# Shaping a minibinder for a HIT family protein

The target is a HIT family protein from the Terrabacteria group. Its site combines largely hydrophobic strands with surrounding loops, including an arginine-bearing N-terminal stretch.

Target sequence: MARMARMSPDNPYLVAELETGYAVLGDNQHIPGYTIFLSKTCAPELHELPPAVRSRFLEEMALVAEATFRACAPRKLNYELLGNSVSHLHWHLFPRYADDPNPTWPVWNNEAWMNAPKLTAIDPGELAAMRDRIRAALEALRQA

Starting binder: DEDEDEDEEELEAFLEALEDVDPDDWIIIIILLEIYINRLKKKADSIKTEEERIRLKKRARKLLKELERLYKNGFISEEIYEELKKELEEILSR

Predicted complex (target, then binder):
């Protein structure tokens, strides 16, 4: 099983802490670079966020998405705000690569991804390398 | 003061959302659990009433329940489980 560390820079899933959320790698890397932007505010709906927080949250999500795109160089990025299982606001950012077997369908129709082991199948070195690539891209964007 | 009330409402909403559903991504639950345990520890340092203490302990028990779920399902190591459990038990002992 992949070990979850405390929220610290050494956590192999933690890409960055931003003002309104945490950018983290998803626990299923069968699609490399799958990233989550998790809100610090516990709210079930985007429109329930205070307007200033909501605006900043959306801007930061877009920044994390751009960092993910630059780091992963996918053909397309899917942005998904769902929340049917966990209602606490979080964005899924799925890189969609050229070799995707079902490129016109949502990731949730991909049986290989849906059946991939979570947390337990991730090589720690590869996980940390992906985290570092996205982190570096994000840092470059925040300084521009 | 209003920020503290909002934090308690957010924690309660989080705990209620978890009771009947399995999450799509366990990493979300693990991160939120650690965040809320730390918030609860800080809140515990400012308890002034019996009512506040009862609410605090109720929330700590719910967080402990979710922590045990994560451990039983193999999502966290025994070391991390025991560390967070100790923090919650310290809250429960107040």
């Amino acid at each position: 099983m992949a070990r979850m560390a405390r929220m610290s820079p050494d956590n192999p899933y933690l890409v960055a802490e931003l003002e309104t959320g945490y950018a983290v790698l998803g626990d299923n890397q069968h699609i490399p670079g799958y990233t989550i932007f998790l809100s610090k505010t516990c709210a079930p709906e985007l429109h329930e966020l205070p307007p200033a927080v909501r605006s900043r949250f959306l801007e930061e999500m877009a920044l994390v998405a751009e960092a993910t795109f630059r780091a992963c160089a996918p053909r397309k990025l899917n942005y998904e705000l769902l929340g049917n299982s966990v209602s606490h606001l979080h964005w899924h950012l799925f890189p969609r690569y050229a070799d995707d077997p079902n490129p016109t369908w949502p990731v949730w129709n991909n049986e290989a991804w849906m059946n991939a082991p979570k947390l337990t199948a991730i090589d720690p070195g590869e996980l940390a390398a992906m985290r570092d690539r996205i982190r570096a891209a994000l840092e470059a964007l925040r300084q521009a | 003061d209003e920020d503290e009330d909002e934090d308690e409402e957010e924690l309660e909403a989080f705990l209620e959302a978890l009771e009947d559903v399995d999450p799509d991504d366990w990493i979300i639950i693990i991160i939120l659990l650690e965040i809320y345990i730390n918030r609860l520890k800080k809140k515990a340092d400012s308890i002034k009433t019996e009512e506040e203490r009862i609410r605090l302990k109720k929330r700590a028990r719910k967080l402990l329940k979710e922590l045990e779920r994560l451990y039983k399902n193999g999502f966290i190591s025994e070391e991390i489980y025991e560390e967070l459990k100790k923090e919650l038990e310290e809250i429960l002992s107040r």

All structures and binding outcomes here are computed, not measured. Each mutant is made from and compared with the reference, the best design so far, initially the starting binder. Residues belong to the binder unless marked as the target's.

## Mutant 1

If we make I31M, L32I, N38D and I80A, do we lose affinity?

Prediction: No, we gain it, and this becomes the reference. In helix 2, M31 keeps target V24 and L38 while trading M7 for Y22, and I32 retains the old contacts. D38 forms a salt bridge with target R3, and A80 in helix 4 meets target R6. Flexible packing and charge pairing may both help.

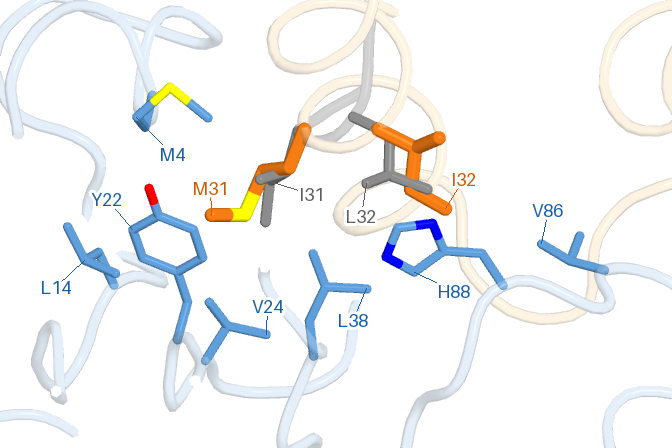
I31M and L32I near target Y22, V24, L38 and H88, with old side chains gray, new ones orange and target residues blue. Dashes in these pictures mark polar contacts in a single prediction; the discussion ignores those that don't recur across predictions.

## Mutant 2

After P23A, S77N, E83R and L84I, does binding go down?

Prediction: No, it stays about level, and the reference stands. A23 loses a backbone hydrogen bond to target K118. R83 replaces a salt bridge to target R6 with like charges, and I84 leaves that arginine. The binder shifts, bringing A13 and F14 against target C42, which may compensate.

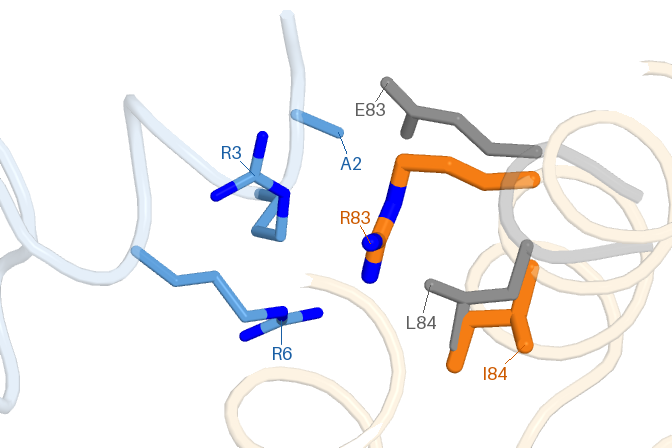
E83R and L84I near target R3 and R6, with the old binder laid onto the new pose.

## Mutant 3

Do I28Y, S77Y and A80M improve binding?

Prediction: No, they make it far worse. No reliable complex emerges. In the reference, I28 nestles against target strand residues I36, L38 and H90, where tyrosine may be too bulky, although the other swaps also add size.

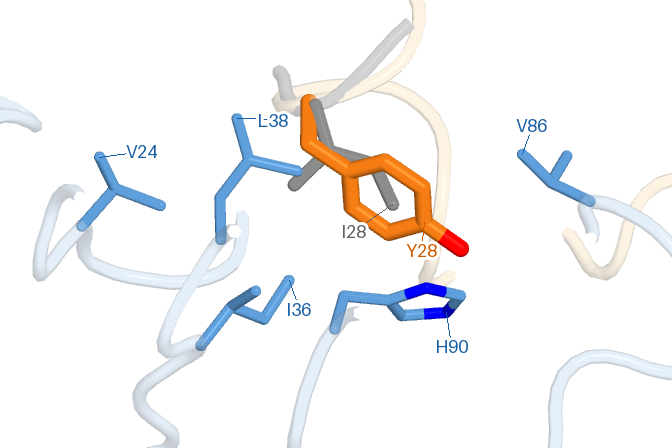
I28Y near target I36, L38 and H90.

## Mutant 4

Are R39A and L84V favourable or unfavourable for binding?

Prediction: Unfavourable. A39 in helix 2 no longer reaches target C42, and V84 moves from target R6 to M4 as the binder repositions. Both side chains shorten, so lost reach is a plausible cause.

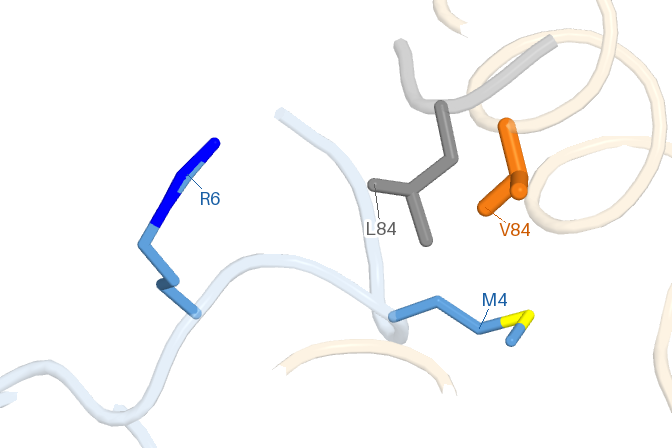
L84V near target M4 and R6.

## Mutant 5

Should we prioritize I27K with M31L?

Prediction: No, binding falls sharply. The binder cannot be placed with confidence. I27 normally lies against target Y13, D27 and L119. Lysine could pair with the aspartate, but partly burying its charge may cost more. Branched leucine may also fit the strands less well than methionine.

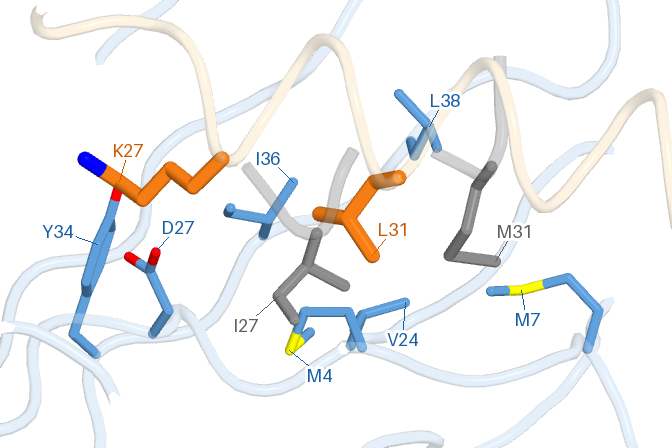
M31L and I27K near target V24, D27 and L38.

## Mutant 6

If we make D25N, A80Y and L84T, do we lose affinity?

Prediction: Yes, affinity falls. Loop residue D25 sits near the like charge of target D27, but also hydrogen-bonds to its backbone and contacts target I36. N25 gives these up in a shifted complex. Relieving the repulsion and adding a hydrogen bond from T84 to target R6 apparently do not compensate.

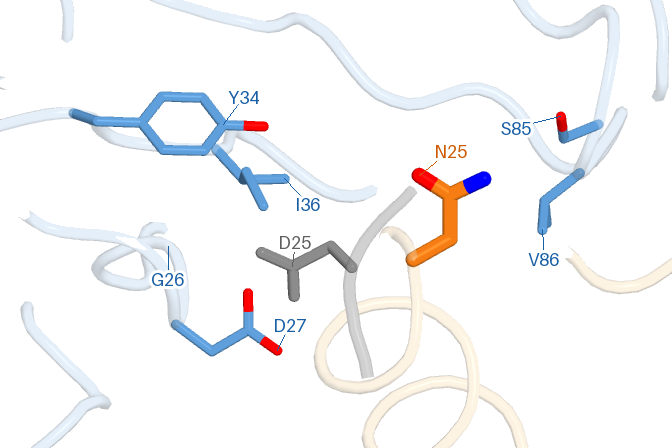
D25N near target D27, I36, S85 and V86.

## Mutant 7

After R39T, E83R and E87H, does binding go down?

Prediction: Yes, steeply, leaving no dependable bound structure. The swaps remove both helix 4 glutamates that pair with target R6 and shorten a side chain touching target C42. Since mutant 2 tolerates E83R, the added swaps or the combination seem responsible.

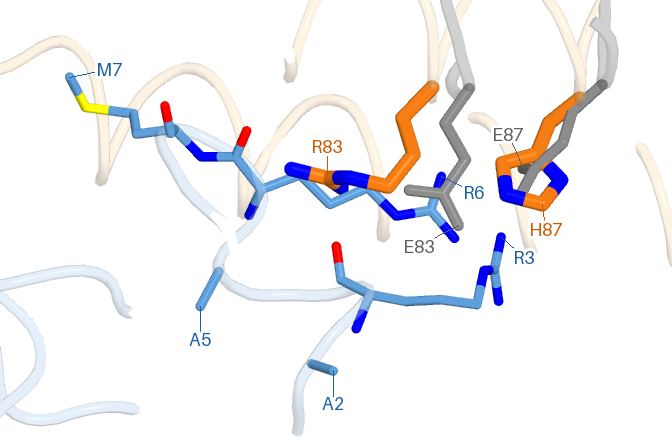
E83R and E87H near target R3 and R6, with the mutant laid onto the earlier design's pose.

## Mutant 8

Are D22K, D24H and I35N favourable or unfavourable?

Prediction: Strongly unfavourable, with the binder's placement uncertain. In the reference, D22 has no lasting contact, D24 makes a backbone hydrogen bond with target K118, and I35 only grazes the site. These contacts explain little, though a more positive loop may suit that lysine poorly.

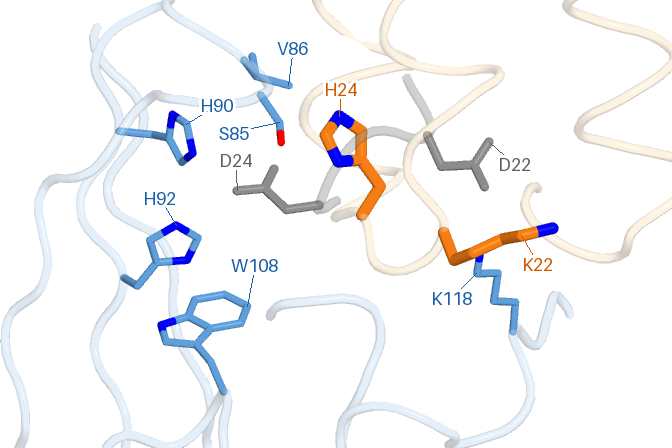
D24H and D22K near target V86, H90 and K118.

## Mutant 9

Do I30V and I35V improve binding?

Prediction: No, they make it far worse, and no convincing complex forms. I30 rests on target M7, while I35 skims target S39, K40, C42 and H88. Each swap removes just one carbon from helix 2, so the contacts hardly explain so large a loss.

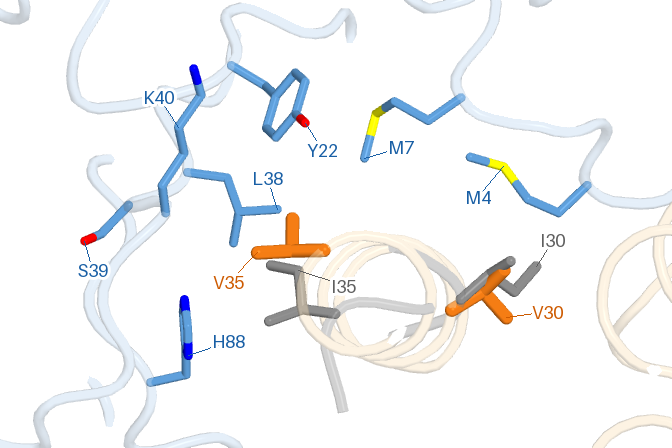
I35V and I30V near target M7, S39, K40 and H88.

## Mutant 10

Should we prioritize W26Y, I27V and I37V?

Prediction: Yes, binding rises, and this becomes the reference. Y26 keeps the backbone hydrogen bond to target D27 and adds packing against target K118 and L119. V27 retains target Y13 and D27, exchanging L119 for M4 and V24. V37 stays off the interface. The smaller pair at 26 and 27 may seat helix 2 better.

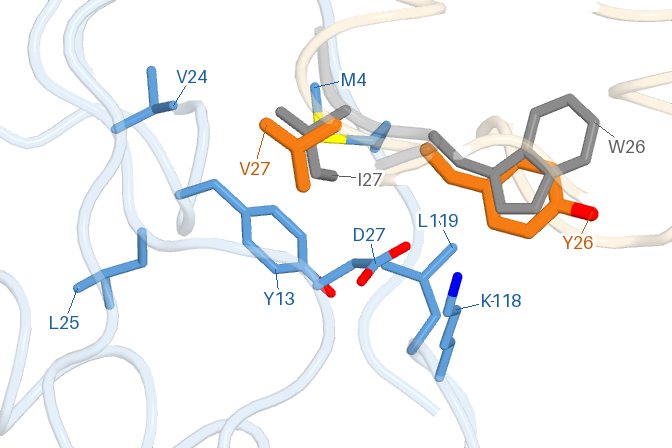
I27V and W26Y near target Y13, V24, D27, K118 and L119.

## Mutant 11

If we make I30Y and F75I, do we lose affinity?

Prediction: No, affinity is roughly kept, and the reference stands. Y30 holds target M4 and adds A5. Loop residue I75 keeps target L119 and gains a backbone hydrogen bond with target M4. I29 loses target V86, perhaps offsetting these additions.

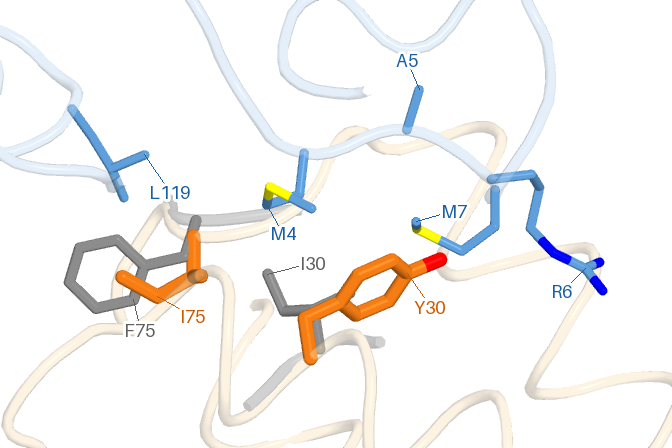
F75I and I30Y near target M4, A5 and L119.

## Mutant 12

After I30M, E34A and E83I, does binding go down?

Prediction: Yes, by a lot. E34 in helix 2 and E83 both lose salt bridges to target R6, and the hydrogen bond from E34 to the target M7 backbone disappears. M30 only brushes target M4 in the shifted complex. Nonpolar contacts seem a poor substitute for this charged network.

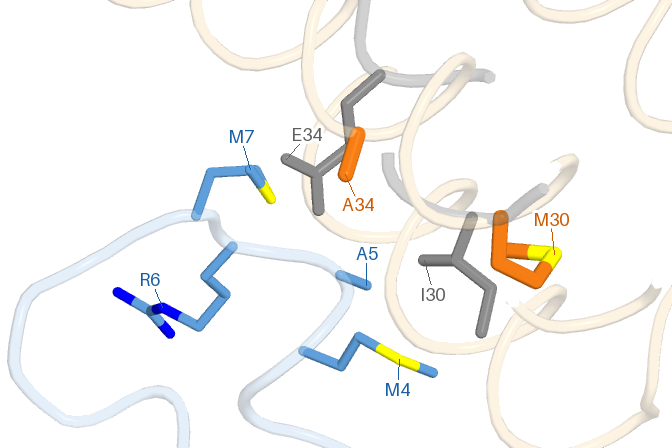
E34A and I30M near target M4, R6 and M7.

## Mutant 13

Do D25A, I29Y and R39P improve binding?

Prediction: No, they make it far worse, with no trustworthy bound arrangement. Alanine lacks the hydrogen-bonding group of D25, tyrosine may crowd target V86 where I29 sits, and proline probably disrupts helix 2 beside target C42. Any of these could contribute.

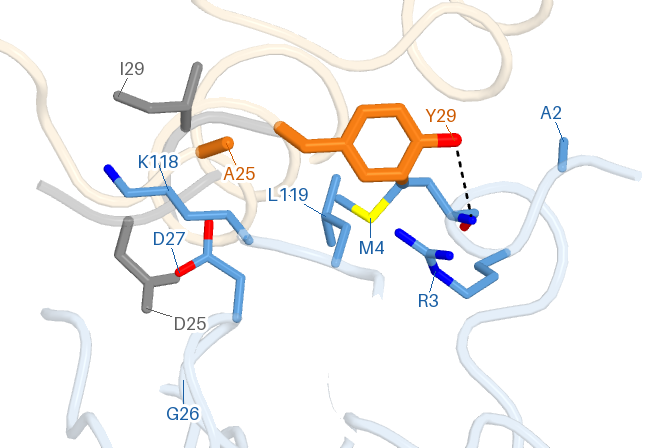
D25A and I29Y near target G26, D27 and K118.

## Mutant 14

Are E10Q, Y36N, E83Q and L84Y favourable or unfavourable?

Prediction: Unfavourable. Q10 still touches target C42, but positions 36 and 39 lose it. Y84 stays on target R6, while neutral Q83 forfeits the salt bridge. Thinner packing and weaker charge pairing may add up.

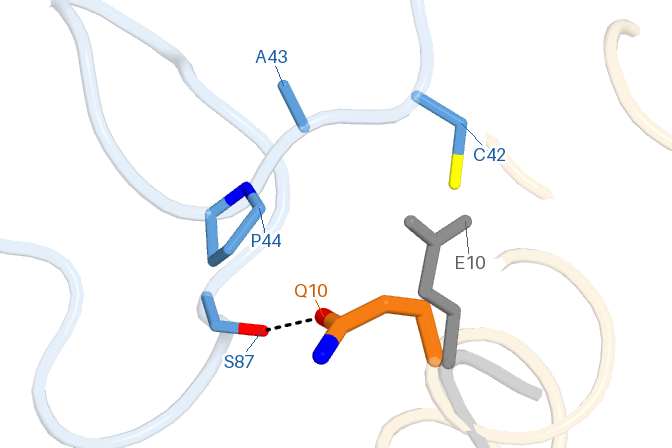
E10Q near target C42, A43 and P44.

## Mutant 15

Should we prioritize E6K with R39K?

Prediction: Yes, binding rises, and both swaps enter the reference. K39 lies against target C42 as arginine does, and position 6 in helix 1 has no stable contact either way. E83 gains packing with target R6, but the contacts do not clearly explain the improvement.

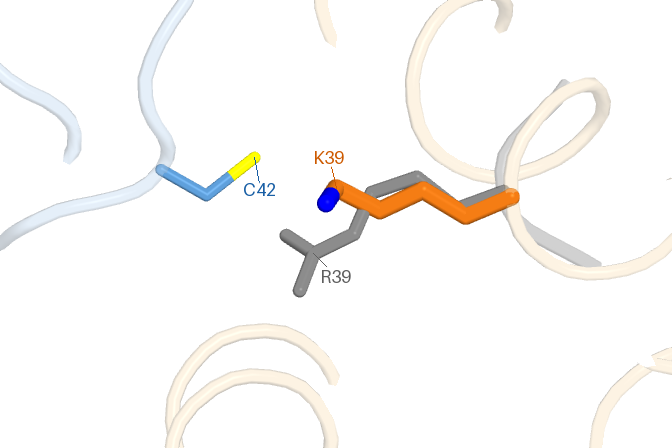
R39K beside target C42.

## Mutant 16

If we make E10M, A13D and A44I, do we lose affinity?

Prediction: No, we gain it, and this becomes the reference. Where E10 meets only target P44, M10 spreads from helix 1 across target C42, A43, P44 and H88. D13 just reaches target S87, and I44 has no regular partner. Methionine's flexible, nonpolar chain is a likely contributor, though it is not tested alone.

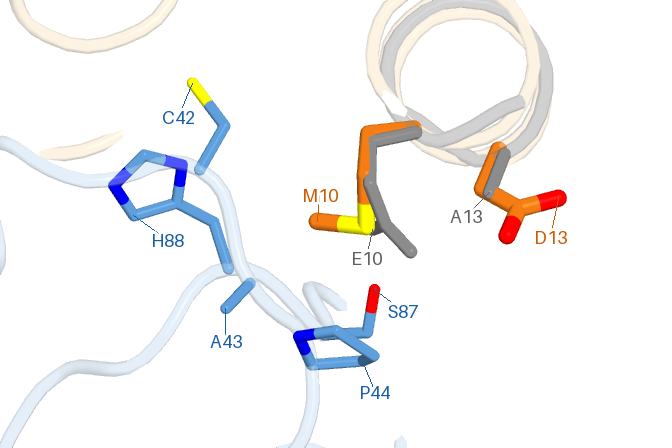
E10M and A13D near target C42, P44, S87 and H88.

## Mutant 17

After D24I, D25I, E34K and E83W, does binding go down?

Prediction: Yes, severely. The loop aspartates give up hydrogen bonds to target H90, K118 and D27, and both glutamates surrender salt bridges to target R6, which K34 may repel. The binder shifts, and new contacts such as W83 on target M7 apparently cannot replace these polar anchors.

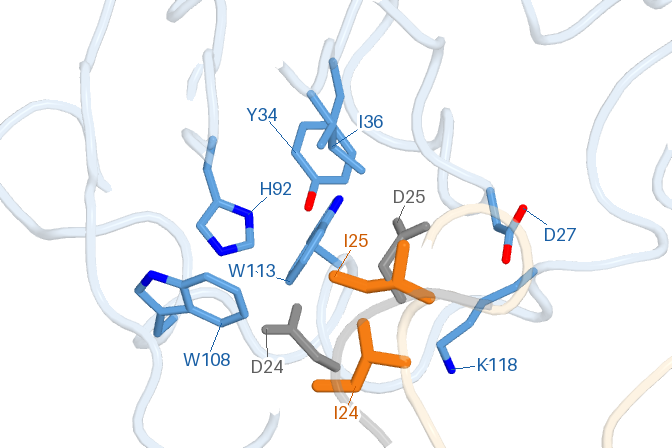
D24I and D25I near target D27, W108, W113 and K118.

## Mutant 18

Do V27I and E87I improve binding?

Prediction: No, they make it worse. I27 adds target M4 and L119, but I87 loses the salt bridge to target R6. The missing charge may be the cause, or valine may fit position 27 better, as mutant 10 hints.

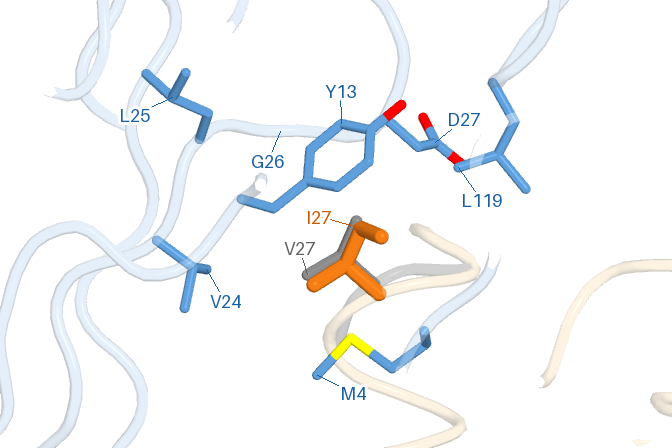
V27I near target M4, Y13, V24, D27 and L119.

## The resulting design

Mutant 16 is the best overall, predicted to bind far better than the start. It carries E6K, E10M, A13D, W26Y, I27V, I31M, L32I, I37V, N38D, R39K, A44I and I80A.

Final sequence: DEDEDKDEEMLEDFLEALEDVDPDDYVIIIMILEIYVDKLKKKIDSIKTEEERIRLKKRARKLLKELERLYKNGFISEEAYEELKKELEEILSR

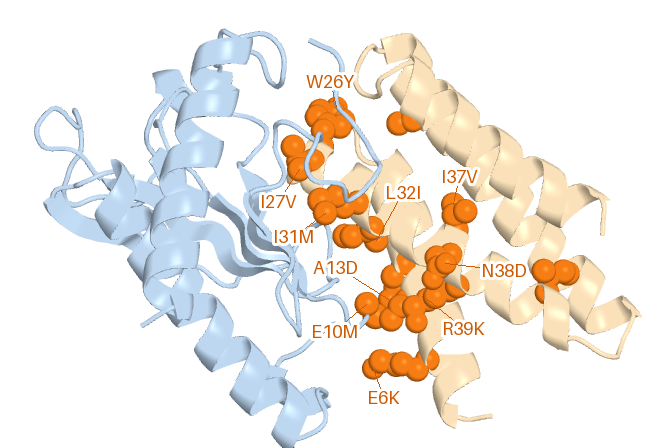
The final complex, with the target pale blue, the binder pale orange and side chains that differ from the start as orange spheres.

## What this target wants

The predictions favour a hydrophobic helix 2, with V27, I28, M31 and I32 covering the target's strands and Y26 against target K118 and L119. Around target C42, they favour side chains with reach: M10, Y36 and K39.

They also favour acidic anchors: D24 and D25 for loop hydrogen bonds, and E34, E83 and E87 around target R6, although E83 is replaceable in one combination.

Because the swaps come in groups, the warnings are tentative. The predictions argue against charge at 27, aromatic bulk at 28 or 29, shrinking 30 and 35 together, short residues or proline at 39, and removing several acidic anchors at once.